The target is a DF family (seleno)protein from Nitrospina, possibly a single domain of it.

Target sequence: MKIELLYFENCPNSKPALELLQDVIRQEGLNFPVQSIAVETLDDAEKHRFPGSPTIRIDGLDVEGEVRYPFGLGCRIYLVDGNTHYWPPRKWIEEAIRKRRDSR

Starting binder sequence: GSRRVVRIKAGDGTDVVIVTLERDEETGEIDLQFELDLDPGSPLFDAVIRIMAESGRVQAFSPNEFRMVLTAERAEELIAALEREAQQ

In silico complex, binder last:
């Protein structure tokens, strides 16, 4: 299982997202490292298909699901049950990890 | 590509959102850049952000500057929805 956190260096939301992701990994009894990928340029953002910081991917799949453009060096806004959030909620991370564990 | 500026006004006639739209000639999609002249956390600010996020993926570049990419149809629907919300 490949667990990635993509971010830009000055994003204030990446640290809370990493802490939550690490807590969910521990909760699930897993010992996979989080691969943190700094996205520093617009070329990097396009290369990684980066829709903004933070982005969490499990086996290359975004925890929000299908993601549409833009690619860029901005803070990503998540809509969760009608409310705006600045990183993925615990439930989406849990479901994405469990789905990959169960797809054997 | 072609560039268009839309000024979304509150009921008192003040500009509360400025949207710059630019069409990508290769894809036909619209790049929308938003400047919000609203206090972050105010009810109208929160409503504008929610309407944007319901329409597509949103990136923030400052407390008041945002970007989206949408189809032309969805961009016009978003503009209309924001205009209705601002008139409240």
């Amino acid at each position: 299982m490949k667990i990635e956190l993509l971010y830009f260096e000055n994003c204030p939301n990446s640290k809370p997202a990493l802490e939550l992701l690490q807590d969910v990994i521990r909760q699930e009894g897993l010992n996979f490292p989080v691969q943190s990928i700094a996205v520093e340029t617009l070329d990097d953002a396009e290369k990684h298909r980066f829709p903004g910081s933070p982005t969490i991917r499990i086996d290359g799949l975004d925890v929000e699901g299908e993601v549409r453009y833009p690619f860029g060096l901005g803070c990503r806004i998540y809509l969760v049950d009608g409310n705006t959030h600045y990183w993925p909620p615990r439930k989406w991370i849990e479901e994405a990890i469990r789905k990959r564990r169960d797809s054997r | 590509g072609s560039r268009r500026v839309v000024r979304i006004k509150a009921g008192d006639g003040t500009d509360v959102v400025i949207v710059t739209l630019e069409r990508d000639e290769e894809t036909g999609e619209i790049d929308l850049q938003f400047e919000l002249d609203l206090d972050p956390g105010s009810p109208l600010f929160d409503a504008v952000i929610r309407i944007m996020a319901e329409s597509g993926r949103v990136q923030a570049f400052s407390p008041n500057e945002f970007r989206m990419v949408l189809t032309a149809e969805r961009a016009e629907e978003l503009i209309a929805a924001l205009e209705r919300e601002a008139q409240q």

All structures and outcomes below were computed, and none was measured in the laboratory.

## Round 1: p.Ala53Arg

Ala53, in the binder's first helix, packed against Leu79 on a target strand. Given p.Ala53Arg, the binder was predicted to bind worse. The variant could not be placed on the target with confidence, so its contacts were unknown. A long, charged side chain probably fitted poorly where a methyl group had met leucine. The starting sequence remained the working design.

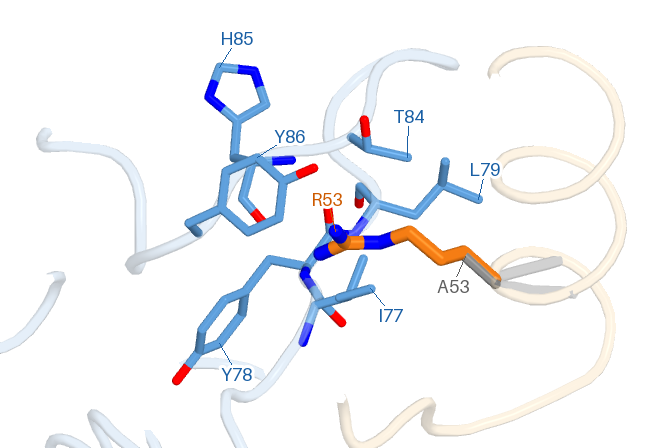
p.Ala53Arg overlaid on the earlier pose near target Ile77, Leu79 and Tyr86, with the old side chain gray, the new one orange and target residues blue. Dashes in these pictures mark polar contacts in a single prediction; the description keeps to bonds found in a majority of the models.

## Round 2: p.Gln59Lys

Gln59, on binder strand 4, hydrogen-bonded to the backbone of target Pro51, Pro70 and Gly74, and also lay against Gly52 and Gly72. The p.Gln59Lys variant was modelled as a weaker binder than the working design. No reliable pose emerged. Glutamine's neutral amide can both donate and accept hydrogen bonds, whereas lysine only donates and would probably bring an unpaired charge among these loops. Gln59 was retained.

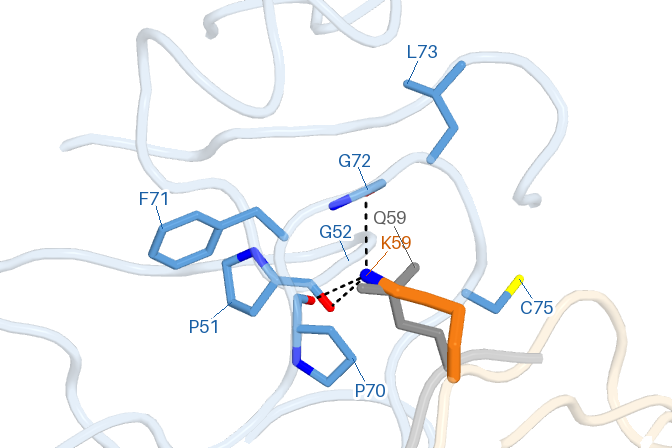
p.Gln59Lys with target Pro51, Gly52, Pro70 and Gly72.

## Round 3: p.Val58Trp

Val58, also on binder strand 4, formed a backbone-to-backbone hydrogen bond with target Ile77 and packed against that residue. Variant p.Val58Trp was classed as affinity-lowering in the prediction. Its position on the target was uncertain. The bulky indole may have kept the backbones from approaching closely enough to pair, and the mutation was discarded.

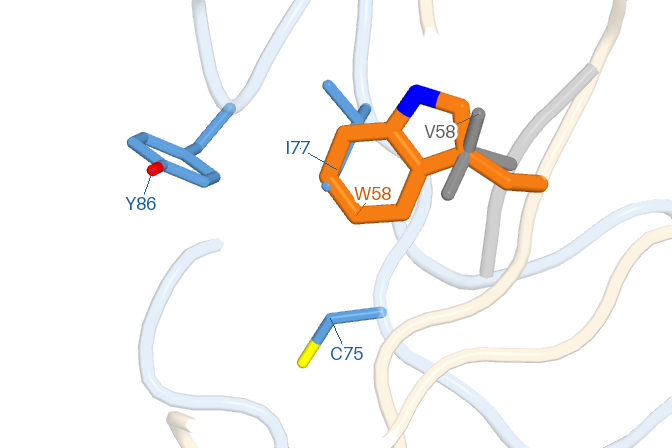
p.Val58Trp overlaid on the earlier pose beside target Cys75, Ile77 and Tyr86.

## Round 4: p.Ile49Leu

Ile49, in the binder's first helix, only grazed target Ile77 and Thr84. The computed effect of p.Ile49Leu was to improve binding. Leu49 packed against Thr84, while binder Gln59 lost its contact with target Gly52. Leucine branches farther from the backbone than isoleucine and generally suits helices better, which may have let it settle against the target strand. This variant became the working design.

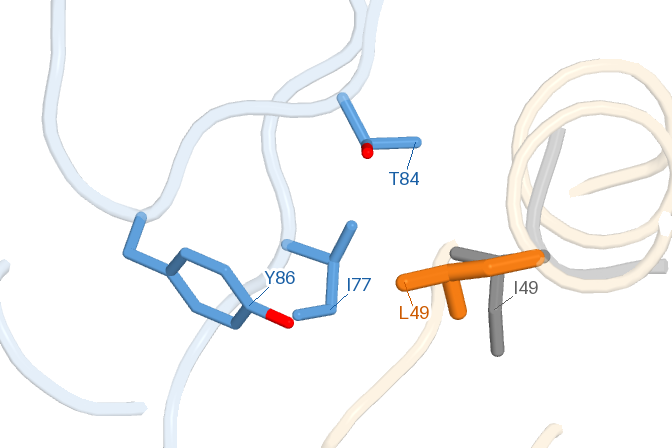
p.Ile49Leu with target Ile77, Thr84 and Tyr86.

## Round 5: p.Arg57Asn

Arg57, in the binder loop preceding strand 4, formed a salt bridge with target Glu64 and rested against Val67 and Tyr69. The p.Arg57Asn mutation was expected to improve binding by a large margin. Asn57 hydrogen-bonded to the backbone of target Pro51 and packed against Arg68 and Tyr69, and binder Gln59 regained its contact with Gly52.

The salt bridge was thus dispensable. In the starting model Arg57 had also lain close to the like charge of target Arg76, so a shorter, neutral residue may have relieved repulsion or crowding. The mutation was carried forward alongside Leu49.

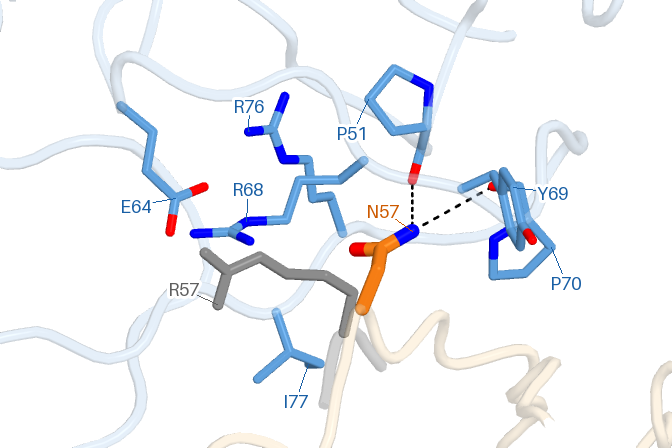
p.Arg57Asn with target Pro51, Glu64, Arg68, Tyr69 and Arg76.

## Round 6: p.Val58Ala

Binder Val58 still paired with the backbone of target Ile77 and packed against it. In the prediction, p.Val58Ala left an equally good binder. Ala58 kept both interactions. Taken with the tryptophan result, this suggested that the position contributed mainly through its backbone and needed a side chain small enough to permit pairing. The working design kept valine.

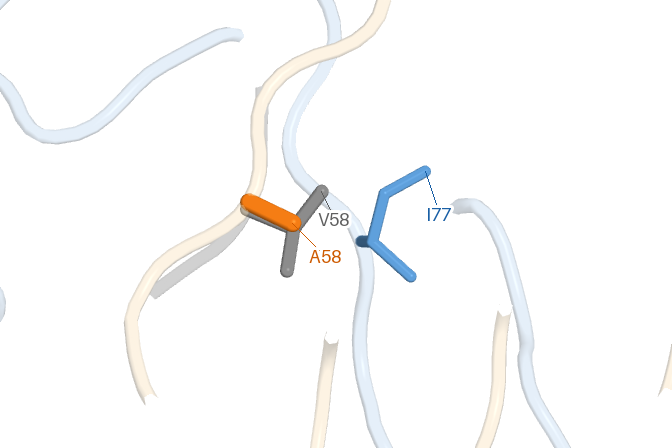
p.Val58Ala beside target Ile77.

## Round 7: p.Glu54Ile

Glu54, in the binder's first helix, lay against target Leu79. With p.Glu54Ile, the binder was predicted to bind essentially no differently. Ile54 maintained that contact, while binder Asn57 no longer packed against target Arg68. Glutamate's methylene groups may already have supplied what nonpolar contact was useful here. The mutation was not adopted.

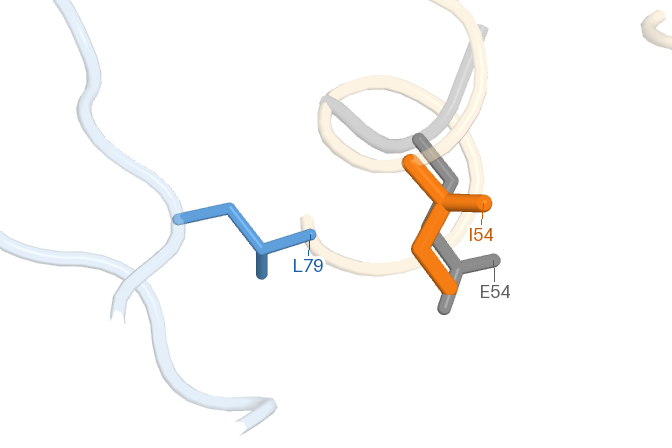
p.Glu54Ile beside target Leu79.

## Round 8: p.Glu54Leu

The same binder glutamate, in contact with target Leu79, was next changed to leucine. The p.Glu54Leu variant was comparable to the working design in computed binding. Leu54 also packed against Leu79. Unlike at position 49, leucine and isoleucine fared alike, suggesting that this site was insensitive to side-chain branching. Glu54 stayed.

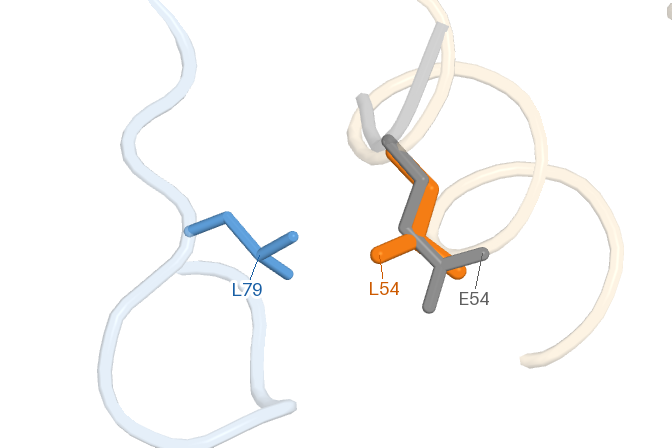
p.Glu54Leu beside target Leu79.

## Round 9: p.Asn57His

Asn57, in the binder loop, hydrogen-bonded to the backbone of target Pro51 and contacted Arg68 and Tyr69. Variant p.Asn57His was classed as affinity-preserving by the calculation. His57 retained the packing but lacked the hydrogen bond. The large gain in round 5 therefore probably owed more to removing arginine, or to the packing shared by asparagine and histidine, than to that bond. Asparagine was kept.

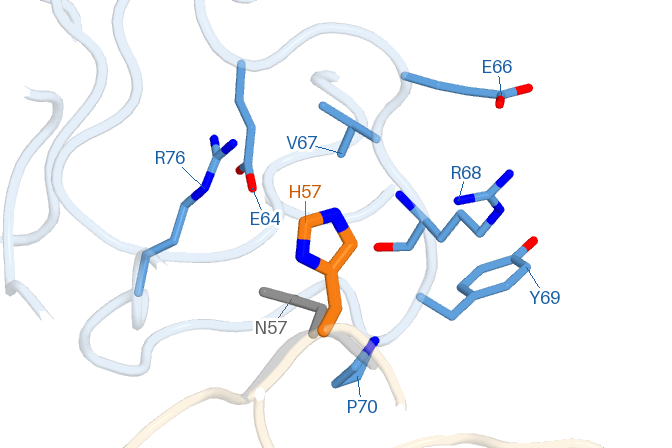
p.Asn57His with target Glu64, Arg68, Tyr69, Pro70 and Arg76.

## Round 10: p.Glu54Tyr

Binder Glu54, the helix residue resting on target Leu79, was replaced with an aromatic side chain. The predicted effect of p.Glu54Tyr on binding was essentially nil. Tyr54 packed against Leu79 and gained no other partner. Since acidic, aliphatic and aromatic residues all performed similarly, the position probably lay at a permissive edge of the interface. The working design was unchanged.

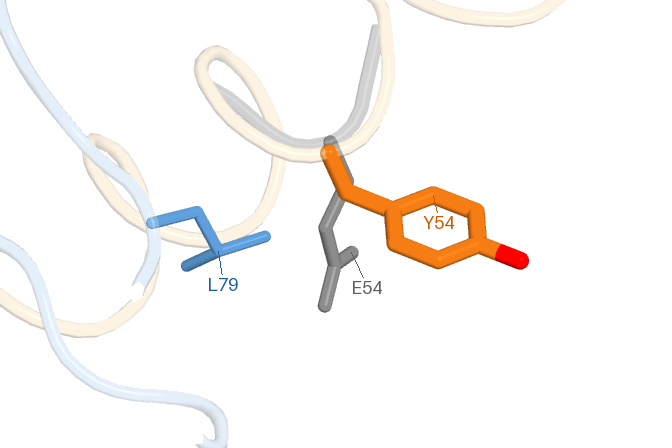
p.Glu54Tyr beside target Leu79.

## Round 11: p.Arg67Gln

Arg67, on binder strand 5, packed against Pro70 in a target loop. The p.Arg67Gln mutation was expected to leave binding about as it was. Gln67 made the same contact. Both side chains have a nonpolar stem that can rest on a proline ring, so the charge was probably incidental. The mutation was not carried forward.

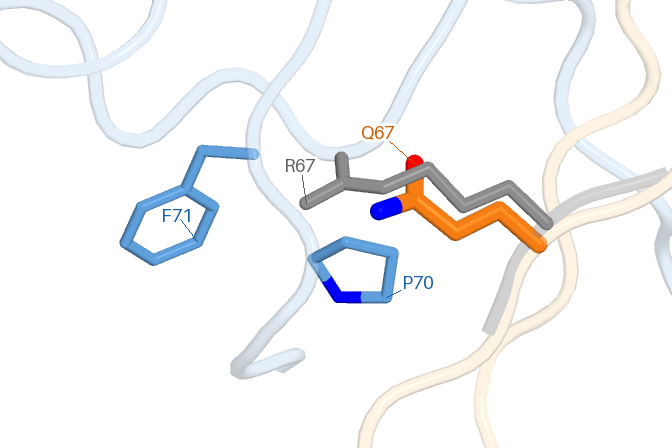
p.Arg67Gln with target Pro70 and Phe71.

## Round 12: p.Met68Gln

Met68, on binder strand 5, made only marginal contact with target Pro70. As modelled, p.Met68Gln left the binder about equally strong. Gln68 was just as peripheral, and binder Asn57 lost its packing against target Arg68, as it had without penalty in round 7. Exchanging one long, flexible side chain for another apparently mattered little here, and methionine remained.

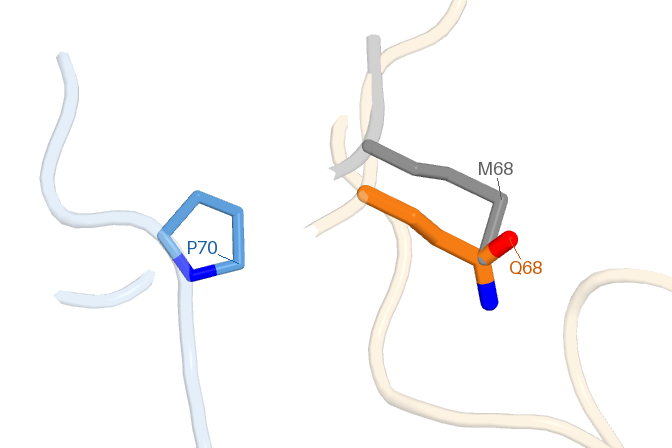
p.Met68Gln near target Pro70.

## Round 13: p.Phe61Gln

Phe61, on binder strand 4, packed against target Gly74. Given p.Phe61Gln, the binder was predicted to bind about as well as before. Gln61 merely brushed Leu73 and Gly74, and binder Gln59 lost both its hydrogen bond and its packing with Gly74. These contacts appeared expendable, perhaps because Gln59 still engaged the other target loop residues around it. Phe61 was retained.

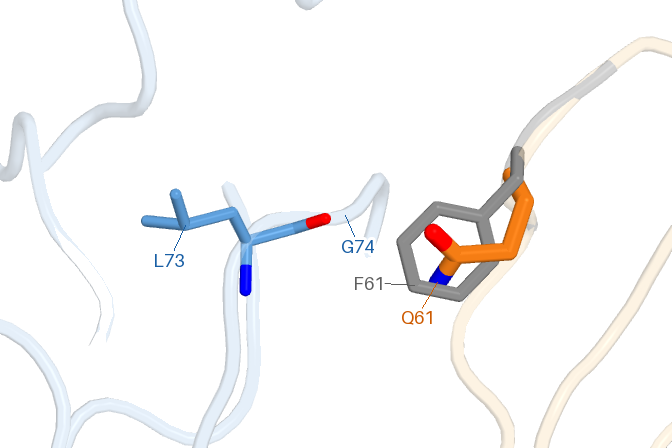
p.Phe61Gln with target Leu73 and Gly74.

## Round 14: p.Met68Thr

Binder Met68, at the fringe of target Pro70, was changed to threonine. The p.Met68Thr variant was predicted to be a stronger binder than the working design. Thr68 also scarcely reached Pro70, so the contacts did not explain the gain. Threonine is β-branched and favors strands more than methionine or glutamine does, and it may have steadied the binder's own sheet. The mutation joined Leu49 and Asn57 in the working design.

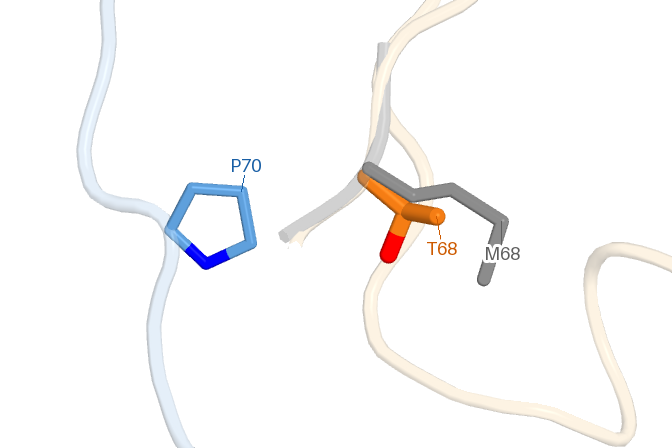
p.Met68Thr near target Pro70.

## Round 15: p.Glu29Leu

Glu29, on binder strand 3, hydrogen-bonded to target Tyr69 and packed against it. Variant p.Glu29Leu was classed as affinity-preserving in the prediction. Leu29 could not form the side-chain hydrogen bond and made only glancing contact with the tyrosine. That bond probably contributed little, as is common when water can take a partner's place. Glu29 was kept.

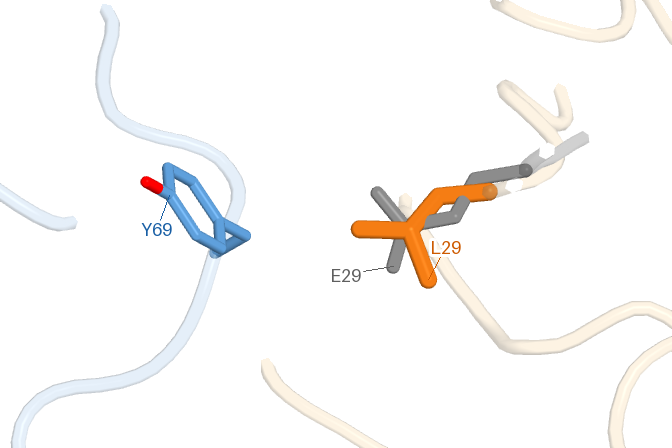
p.Glu29Leu beside target Tyr69.

## Round 16: p.Thr68Ala

Thr68, on binder strand 5, lay just within reach of target Pro70. The computed effect of p.Thr68Ala was to reduce binding sharply. Ala68 had similarly faint contact, and the hydrogen bond between binder Glu29 and target Tyr69 disappeared. That loss was unlikely to be the whole explanation, since round 15 had tolerated it. Alanine is a poor strand former, so an effect on the binder's sheet would fit all the residues tried here, although this remained an inference. Threonine was retained.

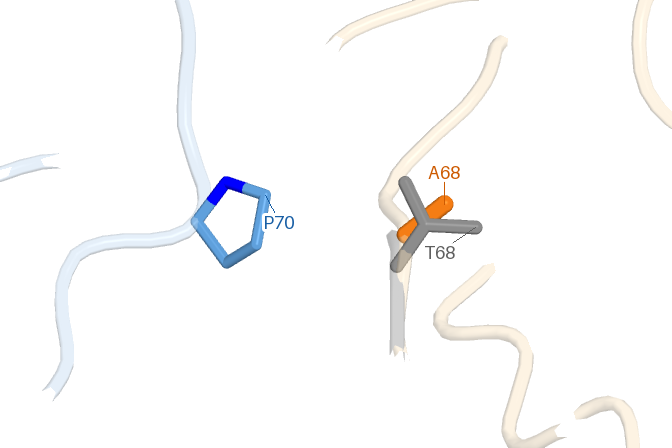
p.Thr68Ala near target Pro70.

## Final design and target preferences

The best design overall was that of round 14, carrying p.Ile49Leu, p.Arg57Asn and p.Met68Thr. It was predicted to bind far better than the starting design, and its interface was modelled with confidence.

Final binder sequence: GSRRVVRIKAGDGTDVVIVTLERDEETGEIDLQFELDLDPGSPLFDAVLRIMAESGNVQAFSPNEFRTVLTAERAEELIAALEREAQQ

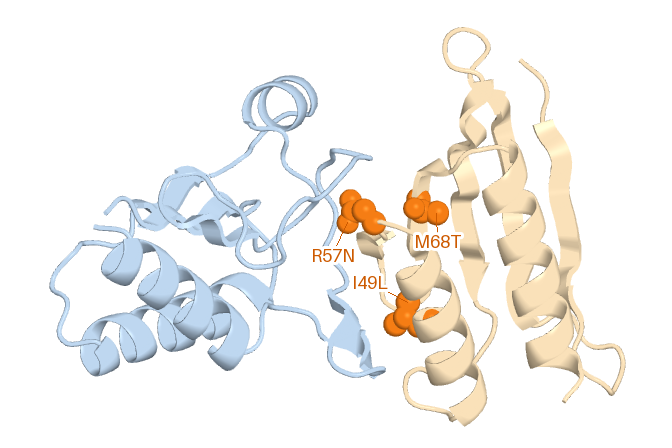
The final complex, with the target pale blue, the binder pale orange and side chains that differ from the start shown as orange spheres.

The predictions favored an interface built on binder strand 4, with the backbones of Val58 and Ala60 paired to target Ile77 and Cys75. Position 58 suited a small residue, valine or alanine. Glutamine was preferred at 59, where it bonded to the backbone of the target's proline- and glycine-rich loops. Position 57 did best with a shorter, largely neutral polar residue, asparagine or histidine; in the final model Asn57 bonded to the backbone of target Pro51 and Pro70.

On the binder helix, the predictions favored leucine at 49 against target Thr84 and alanine at 53 against Leu79. On strand 5, they favored threonine at 68 despite its minimal contact with the target. Binder Arg50 and Val69 packed against target Gly82 and the Tyr69–Pro70 loop, respectively, but were never varied. Binder positions 29, 54, 61 and 67 tolerated the substitutions tried, and added hydrophobicity at 29 or 54 brought no predicted benefit. The choices disfavored by the predictions were long, positively charged residues at 53, 57 or 59, tryptophan at 58 and alanine at 68.